The target is a DNA-binding protein, or possibly one domain of it, from Alphaproteobacteria. The site is a largely helical surface with adjoining loops and strands.

Target sequence: MLSKPFMTTQEIAELLKVREPTVRSWIHHQELRAIRLGREFRVAVKDLEAFVNEHATRAPSSGRETKDG

The binder is an antibody Fv, starting from: VH: QVQLVQSGAEVKKPGASVKVSCRASGYTFTDHLISWVRQAPGQGLEWMGWIYPAYDDTDYSQKLQGRVTMTTDTSTNTVYMELRTLQSDDTAVYYCAREPLSSESEGSEYYKYVWGQGTTVTVSS VL: DVVMTQSPLSLPVTLGQPASISCRSSQSLLLFNGVASLNWFQQGPGQSPRRLIYKVSNRASGVPDRFSGSGSGTDFTLKISRVEAEDVGVYYCMQDLETPLTFGGGTKVEIK

Predicted structure:
């Protein structure tokens, strides 16, 4: 069972000060992990934290880098 | 191998609508966003919106909200972009583009932008 | 909307010489003080665009190493260390921090 709260895409958008469709694009790009509930998403706080860490300063970790083509 | 092939050039009068098709091949159609970008003659690129084909989720630029509709046909792996109430400043080349997934390995086809060849739409009296 | 401003608009260069293109955003492109959401695209004559650089400085797959990107949260530069004939075209910066995605006005690179 999950021990952390979930957030909606709207809550994440408000927290990060972006438009809500931007959060949905992160989910569709497979950058932000989410659970789909019908037409809505739920994002575990731990997965939001992972997303934030990937987009902050790239943590030094051998063999773990993200690249777009 | 990954390709986006668009429908042919169109000439329209002001007030008409245009529907441009974008047929995808070489990848799992429902896994990627398709965005539309247009380019007026002699001008830069303008993002119009995106569609996620798995469940027709969309976002449109606010400038075009109410005039643009994007749909899919998963049986033919095709995205459609319809722009209504055309005016002369809608004259442009219209591109579809497959957006990459998040990068996990360098060189993968899943992590590349892929563009269609463009569709010229001319709106004239 | 985030406004992207490029300079110069036209850049004639001698074959084999370096070229440098500037792009400035109207607001920071940083999310959480991390890597800025800045891309560079190239569009050859009569061709569709292709991505050269993502996240400021990372070359897309298949892009020659003569292309490099740098910059901060609002000021960005694309450099071509030695221009080749195939580099002719228009270069666009683009931000993907938030929608609407916005492009710079373009820089036309020509061989003089």
């Amino acid at each position: 069972m999950l021990s952390k709260p979930f957030m909606t895409t709207q809550e994440i958008a408000e927290l990060l000060k972006v438009r809500e469709p931007t959060v949905r694009s992160w989910i569709h790009h497979q950058e932000l992990r989410a659970i789909r509930l019908g037409r809505e998403f739920r994002v575990a706080v731990k997965d939001l934290e992972a997303f934030v860490n990937e987009h902050a300063t790239r943590a030094p970790s051998s063999g773990r880098e993200t690249k777009d083509g | 191998q990954v390709q986006l092939v668009q429908s042919g050039a169109e000439v329209k009068k002001p007030g008409a609508s245009v529907k441009v098709s974008c047929r995808a091949s070489g990848y799992t159609f429902t896994d990627h966003l398709i965005s539309w970008v247009r380019q007026a003659p002699g001008q830069g690129l303008e993002w119009m919106g995106w569609i996620y084909p798995a469940y027709d989720d969309t976002d449109y630029s606010q400038k075009l909200q109410g005039r643009v509709t994007m749909t899919t046909d998963t049986s033919t792996n095709t995205v459609y972009m319809e722009l209504r109430t055309l005016q002369s400043d809608d004259t442009a080349v219209y591109y579809c583009a497959r957006e990459p997934l998040s990068s996990e390995s360098e060189g993968s086809e899943y992590y590349k932008y892929v563009w269609g060849q463009g569709t010229t739409v001319t709106v004239s009296s | 909307d985030v406004v992207m401003t490029q300079s110069p608009l036209s850049l004639p260069v001698t074959l084999g010489q370096p070229a440098s293109i500037s792009c400035r955003s109207s607001q920071s492109l940083l999310l959480f003080n991390g890597v800025a959401s800045l891309n560079w695209f190239q569009q050859g004559p009569g061709q569709s665009p292709r991505r050269l650089i993502y996240k400021v400085s990372n070359r897309a797959s298949g892009v020659p190493d003569r292309f490099s990107g740098s910059g901060s949260g609002t000021d960005f530069t694309l450099k071509i260390s030695r221009v080749e004939a195939e580099d002719v075209g228009v270069y666009y910066c683009m931000q993907d921090l938030e929608t609407p995605l916005t492009f710079g006005g373009g820089t036309k690179v020509e061989i003089k």

Binder residues are labelled HC (heavy chain) or LC (light chain) and numbered sequentially along each; unlabelled residues belong to the target. All structures and binding outcomes here are computed, not measured. Each candidate is compared with the parent sequence, the best design so far.

## Candidate 1

Four HC changes come together: aspartate 31 to tyrosine, tyrosine 55 to lysine, threonine 58 to glutamine and serine 102 to methionine. HC Asp31 grazes His28, while HC Tyr55 lies against His28, Arg36 and Phe41. HC Thr58 and HC Ser102 make backbone hydrogen bonds with Arg24 and His29, respectively.

So changed, the antibody is predicted to bind far less strongly, and the parent stays. No reliable pose emerges, though a lysine beside Arg36 is a plausible source of repulsion.

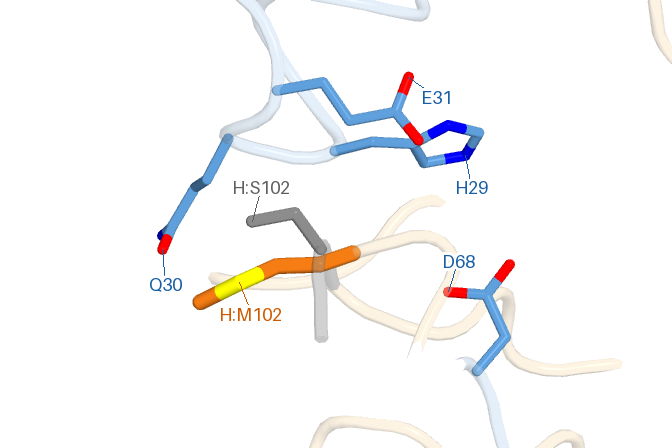
HC serine 102 to methionine, overlaid on the parent's pose near His29, Gln30 and Glu31, with the old side chain gray, the new orange and target residues blue. Each close-up shows one of several predicted models, with close polar atoms joined by dashes; only those that persist from model to model count as bonds in the text.

## Candidate 2

The changes are HC serine 103 to arginine, LC glutamate 98 to aspartate and LC threonine 99 to asparagine. HC Ser103 has no stable contact, LC Glu98 brushes Val18 and Thr22, and LC Thr99 hydrogen-bonds to Arg19 and Thr22.

Predicted affinity increases, and this becomes the parent sequence. LC Asp98 packs against Val18 and hydrogen-bonds to Thr22 and the Arg19 backbone, suggesting that the shorter acid fits better. LC Asn99 keeps the backbone bonds and adds Pro21, while HC Arg103 just reaches Gln30.

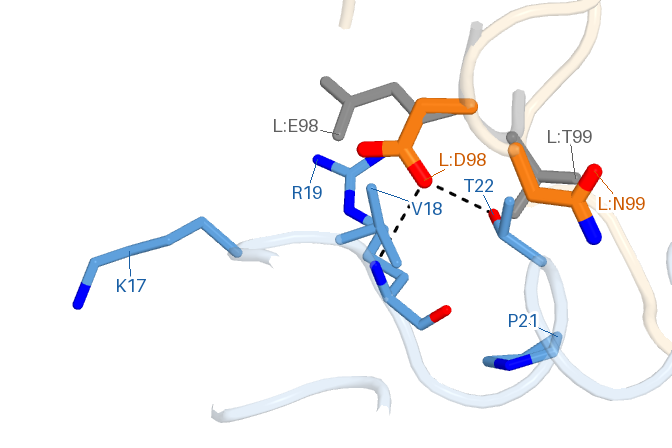
LC glutamate 98 to aspartate and threonine 99 to asparagine, with Val18, Arg19, Pro21 and Thr22.

## Candidate 3

HC tyrosine 55 to phenylalanine alters the ring against His28, Arg36 and Phe41. It comes with HC glutamate 109 to serine, LC alanine 36 to glycine and LC aspartate 96 to serine, all at positions without lasting target contact.

The candidate outperforms the parent in prediction, and all four changes carry forward. HC Phe55 keeps the same partners, so the hydroxyl seems dispensable. The other three still make no stable contact, and the interface does not explain the gain.

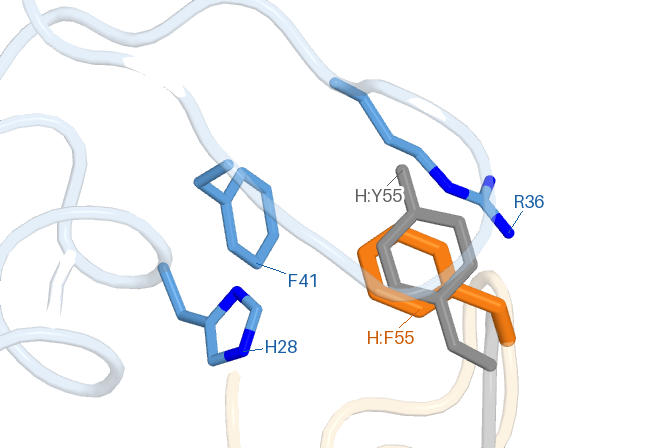
HC tyrosine 55 to phenylalanine, with His28, Arg36 and Phe41.

## Candidate 4

This candidate combines HC tyrosine 52 to asparagine, HC aspartate 57 to glutamine and LC glycine 34 to valine. HC Tyr52 rests on His28, HC Asp57 forms a salt bridge with Arg24 and a hydrogen bond with His28, and LC Gly34 skims His55, Ala56 and Thr57.

Modelled binding shows a large loss relative to the parent, with no dependable pose. Removing the charge that pairs with Arg24 may contribute.

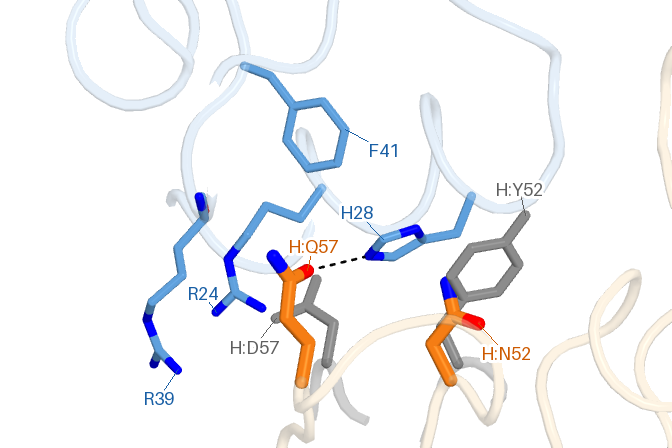
HC aspartate 57 to glutamine and tyrosine 52 to asparagine, with Arg24, His28, Arg39 and Phe41.

## Candidate 5

HC leucine 33 to serine and leucine 101 to serine join LC glycine 34 to asparagine and aspartate 98 to tyrosine. The leucines together cover Ser25, His28, His29 and Gln30. LC Gly34 lies lightly near His55, and LC Asp98 bonds to Arg19 and Thr22.

The prediction flags a loss of affinity. The pose shifts, both serines make only faint contact, and LC Tyr98 retains just Val18. New bonds, including one between the LC Asn34 and His55 backbones, apparently cannot compensate.

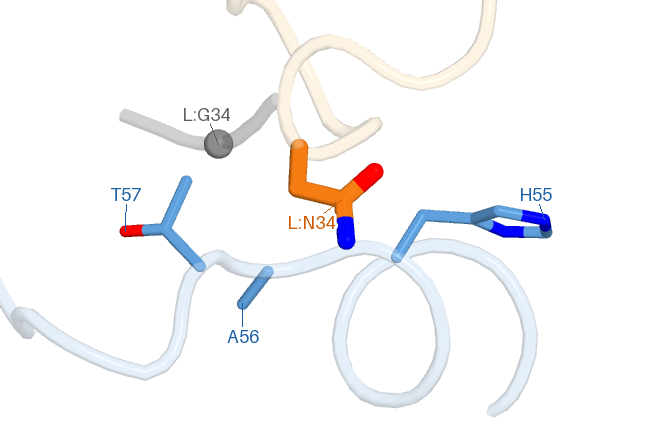
LC glycine 34 to asparagine, with His55, Ala56 and Thr57.

## Candidate 6

HC tyrosine 52 to glycine removes a ring from His28, and HC leucine 101 to isoleucine reshapes the side chain against His29 and Gln30.

The pair is computed to be favorable and enters the parent sequence. HC Ile101 keeps both partners, while HC Gly52 hardly meets His28. HC Phe55 leaves His28 for Arg39, gaining packing and a backbone hydrogen bond, perhaps because glycine lets its loop settle differently.

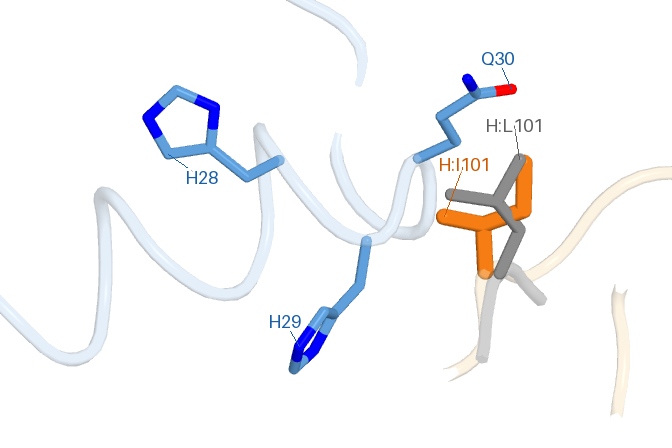
HC leucine 101 to isoleucine, with the old binder overlaid on the new pose beside His28, His29 and Gln30.

## Candidate 7

The changes are HC phenylalanine 55 to aspartate and LC asparagine 99 to aspartate. The ring contacts Arg36, Arg39 and Phe41; the asparagine touches Pro21 and bonds through its backbone to Arg19 and Thr22.

With these changes, the antibody is expected to bind less strongly. HC Asp55 gains a salt bridge to Arg36 but loses Arg39 and Phe41, and LC Asp99 loses Pro21. Charge pairing seems a poor exchange for this packing.

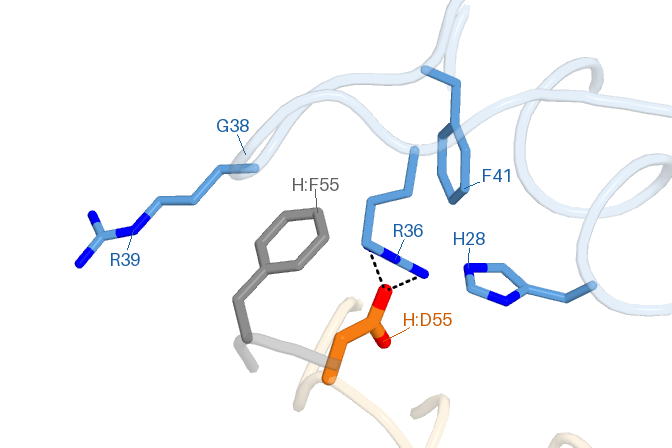
HC phenylalanine 55 to aspartate, with Arg36, Arg39 and Phe41.

## Candidate 8

HC isoleucine 101 to leucine, LC aspartate 98 to glutamate and LC asparagine 99 to threonine restore starting residues, at positions contacting His29 and Gln30 (HC) and the Val18 to Thr22 stretch (LC). LC asparagine 33 to aspartate alters a residue grazing His55, Arg58 and Ala59.

Predicted affinity falls sharply. LC Glu98 loses its hydrogen bonds, HC Leu101 loses His29, and Arg19 trades its salt bridge with LC Asp1 for one with HC Asp59. This again suggests that LC 98 suits the shorter acid.

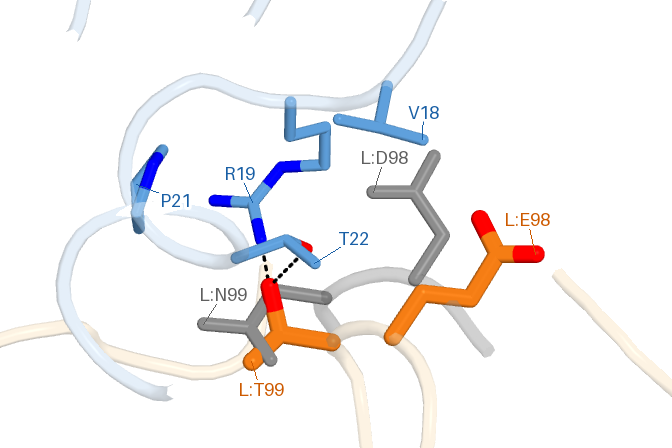
LC asparagine 99 to threonine and aspartate 98 to glutamate, with Val18, Arg19, Pro21 and Thr22.

## Candidate 9

HC threonine 58 to proline comes with LC glycine 34 to leucine, serine 57 to asparagine and asparagine 58 to aspartate. HC Thr58 bonds through its backbone to Arg24. LC Gly34 brushes His55, LC Asn58 brushes Glu65, and LC Ser57 has no stable partner.

The candidate falls far short of the parent in prediction. Yet HC Pro58 keeps the bond and LC Leu34 adds packing on Ala56 and Ala59, so the contacts leave the loss largely unexplained.

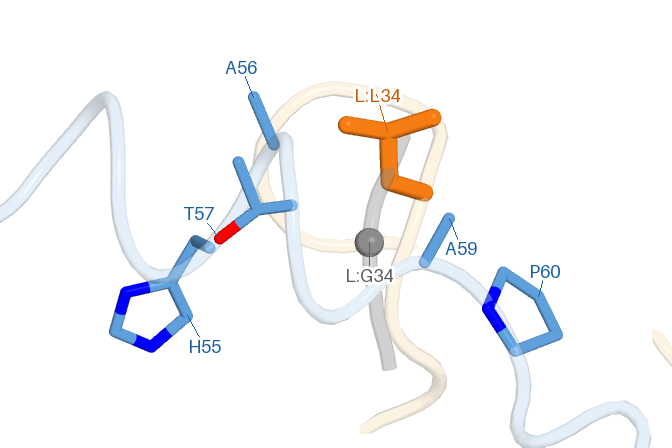
LC glycine 34 to leucine, with His55, Ala56 and Ala59.

## Candidate 10

HC tryptophan 50 to histidine and serine 102 to histidine accompany LC glycine 34 to tyrosine. The tryptophan spans Pro21, Arg24, Ser25 and His28, the serine contacts His29 and Glu31, and the glycine grazes His55.

Computed binding is much weaker than the parent's. HC His50 offers only a hydrogen bond to Ser25, HC His102 loses Glu31, and HC Thr58 releases Arg24, although LC Tyr34 packs against His55. Losing the broad indole surface is a likely cause.

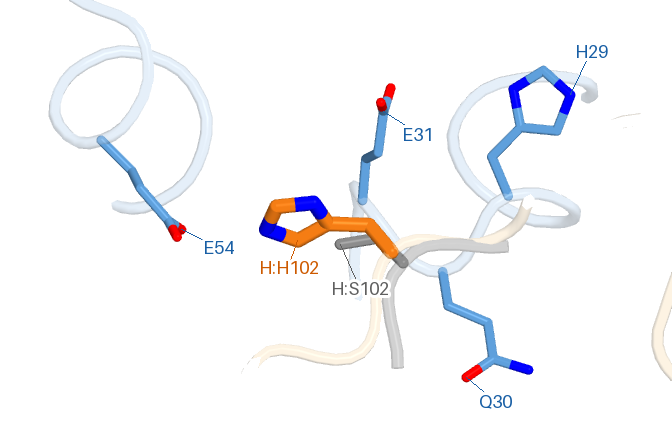
HC serine 102 to histidine, with His29, Gln30 and Glu31.

## Candidate 11

HC glycine 52 to proline alters a residue scarcely touching His28. LC tyrosine 54 to asparagine replaces a framework ring lying against Lys67.

The model flags a large drop in affinity. LC Asn54 loses Lys67. HC Pro52 packs against His28, but HC Phe55 loses its bond to Arg39 and HC Trp50 leaves Pro21, possibly because proline constrains the loop.

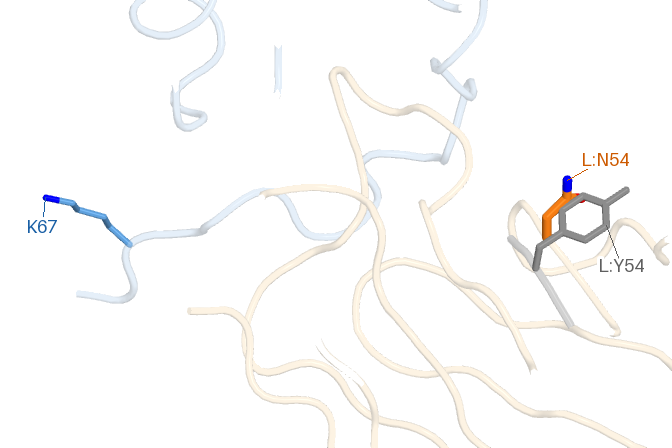
LC tyrosine 54 to asparagine, with Lys67.

## Candidate 12

HC aspartate 57 to glutamate lengthens the acid that engages Arg24 and His28. LC glycine 34 to leucine and leucine 97 to valine alter light contacts with His55 and Thr22, respectively.

The set is predicted to be strongly unfavorable. HC Glu57 keeps its bonds and LC Leu34 gains packing, but HC Trp50 loses Arg24 and His28. The longer acid or the bulk at LC 34 may unseat it.

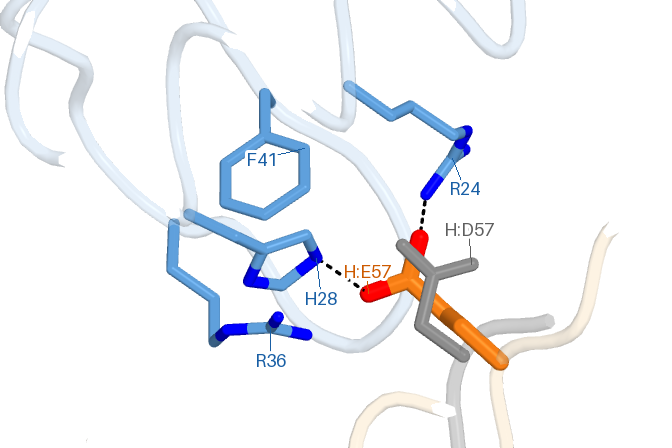
HC aspartate 57 to glutamate, with Arg24 and His28.

## Candidate 13

The changes are HC phenylalanine 55 to isoleucine, against Arg36, Arg39 and Phe41, and HC serine 102 to alanine, against His29 and Glu31.

This antibody is expected to bind about as strongly, and the parent is retained. Both new residues preserve the packing and backbone bonds, suggesting that neither the aromatic ring nor the hydroxyl is essential.

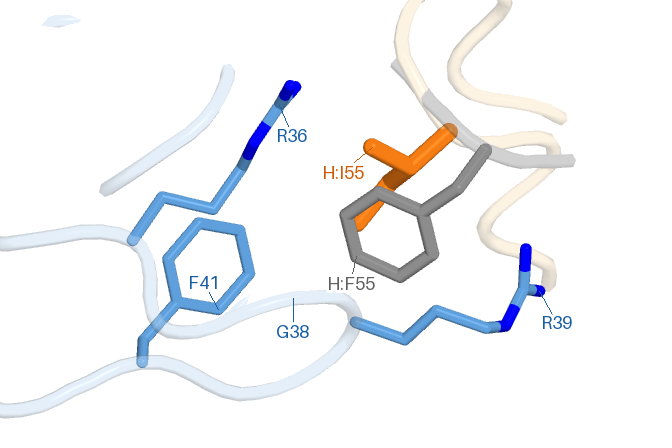
HC phenylalanine 55 to isoleucine, with Arg36, Arg39 and Phe41.

## Candidate 14

HC aspartate 31 to asparagine alters a marginal contact with His28 and Gln30. HC arginine 103 to phenylalanine replaces a residue that now hydrogen-bonds to Gln30.

Modelled affinity decreases. HC Asn31 sits much as before, whereas HC Phe103 only brushes Glu31 and Glu65, making the lost hydrogen bond a plausible reason.

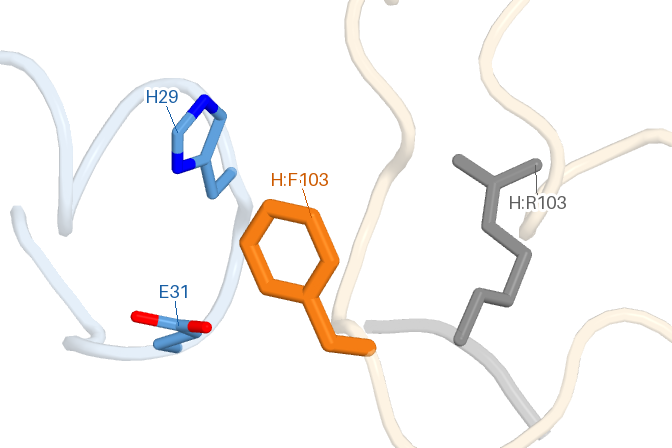
HC arginine 103 to phenylalanine, with the old binder overlaid on the new pose beside His29 and Glu31.

## Candidate 15

HC aspartate 57 to threonine and serine 102 to tyrosine join LC phenylalanine 32 to glutamate. HC Asp57 pairs with Arg24, HC Ser102 contacts His29 and Glu31, and LC Phe32 nestles among Leu16, Phe51, Val52, His55 and Ala56.

The candidate badly underperforms the parent in prediction, yielding no trustworthy pose. Placing a charge in that mostly hydrophobic patch and removing the salt bridge could both contribute.

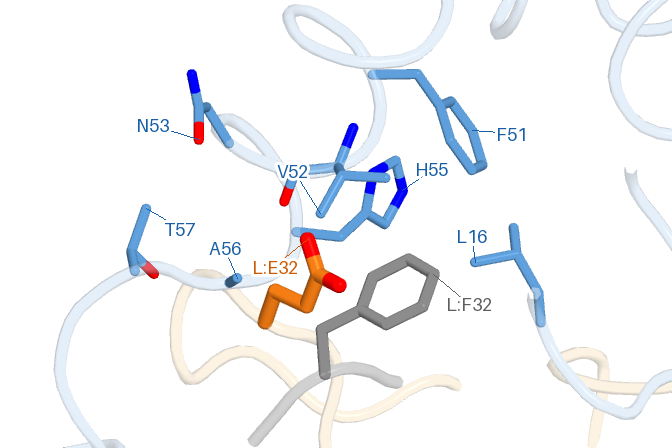
LC phenylalanine 32 to glutamate, overlaid on the parent's pose among Leu16, Phe51, Val52, His55 and Ala56.

## The resulting design

Candidate 6 is the best overall, carrying the changes from candidates 2, 3 and 6. It is predicted to bind far better than the starting design, with moderate confidence in the modelled interface.

Final sequence: VH: QVQLVQSGAEVKKPGASVKVSCRASGYTFTDHLISWVRQAPGQGLEWMGWIGPAFDDTDYSQKLQGRVTMTTDTSTNTVYMELRTLQSDDTAVYYCAREPISRESEGSSYYKYVWGQGTTVTVSS VL: DVVMTQSPLSLPVTLGQPASISCRSSQSLLLFNGVGSLNWFQQGPGQSPRRLIYKVSNRASGVPDRFSGSGSGTDFTLKISRVEAEDVGVYYCMQSLDNPLTFGGGTKVEIK

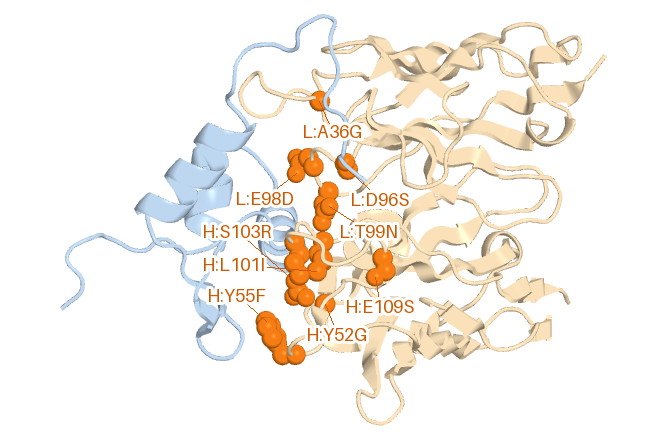
The final complex, with the target pale blue, the binder pale orange and side chains that differ from the start as orange spheres.

## What this target wants

Since no change is tested alone, these preferences are inferences. The predictions favor broad nonpolar contact: tryptophan at HC 50 across Pro21 to His28, leucine at HC 33 and isoleucine at HC 101 around His29, and phenylalanine at LC 32 in the Leu16 and Phe51 patch. HC 55 suits phenylalanine or isoleucine against Arg36, Arg39 and Phe41.

Among polar contacts, they favor aspartate at HC 57 for Arg24 and His28, aspartate and asparagine at LC 98 and 99 for Arg19 and Thr22, and arginine at HC 103 for Gln30. Small residues fare best at HC 52, HC 102 and LC 34.

The predictions argue against charges at HC 55 or LC 32, longer acids at HC 57 or LC 98, and removing LC Tyr54 from Lys67. Every candidate that replaces LC Gly34 is computed to bind less well, even when it gains contacts there.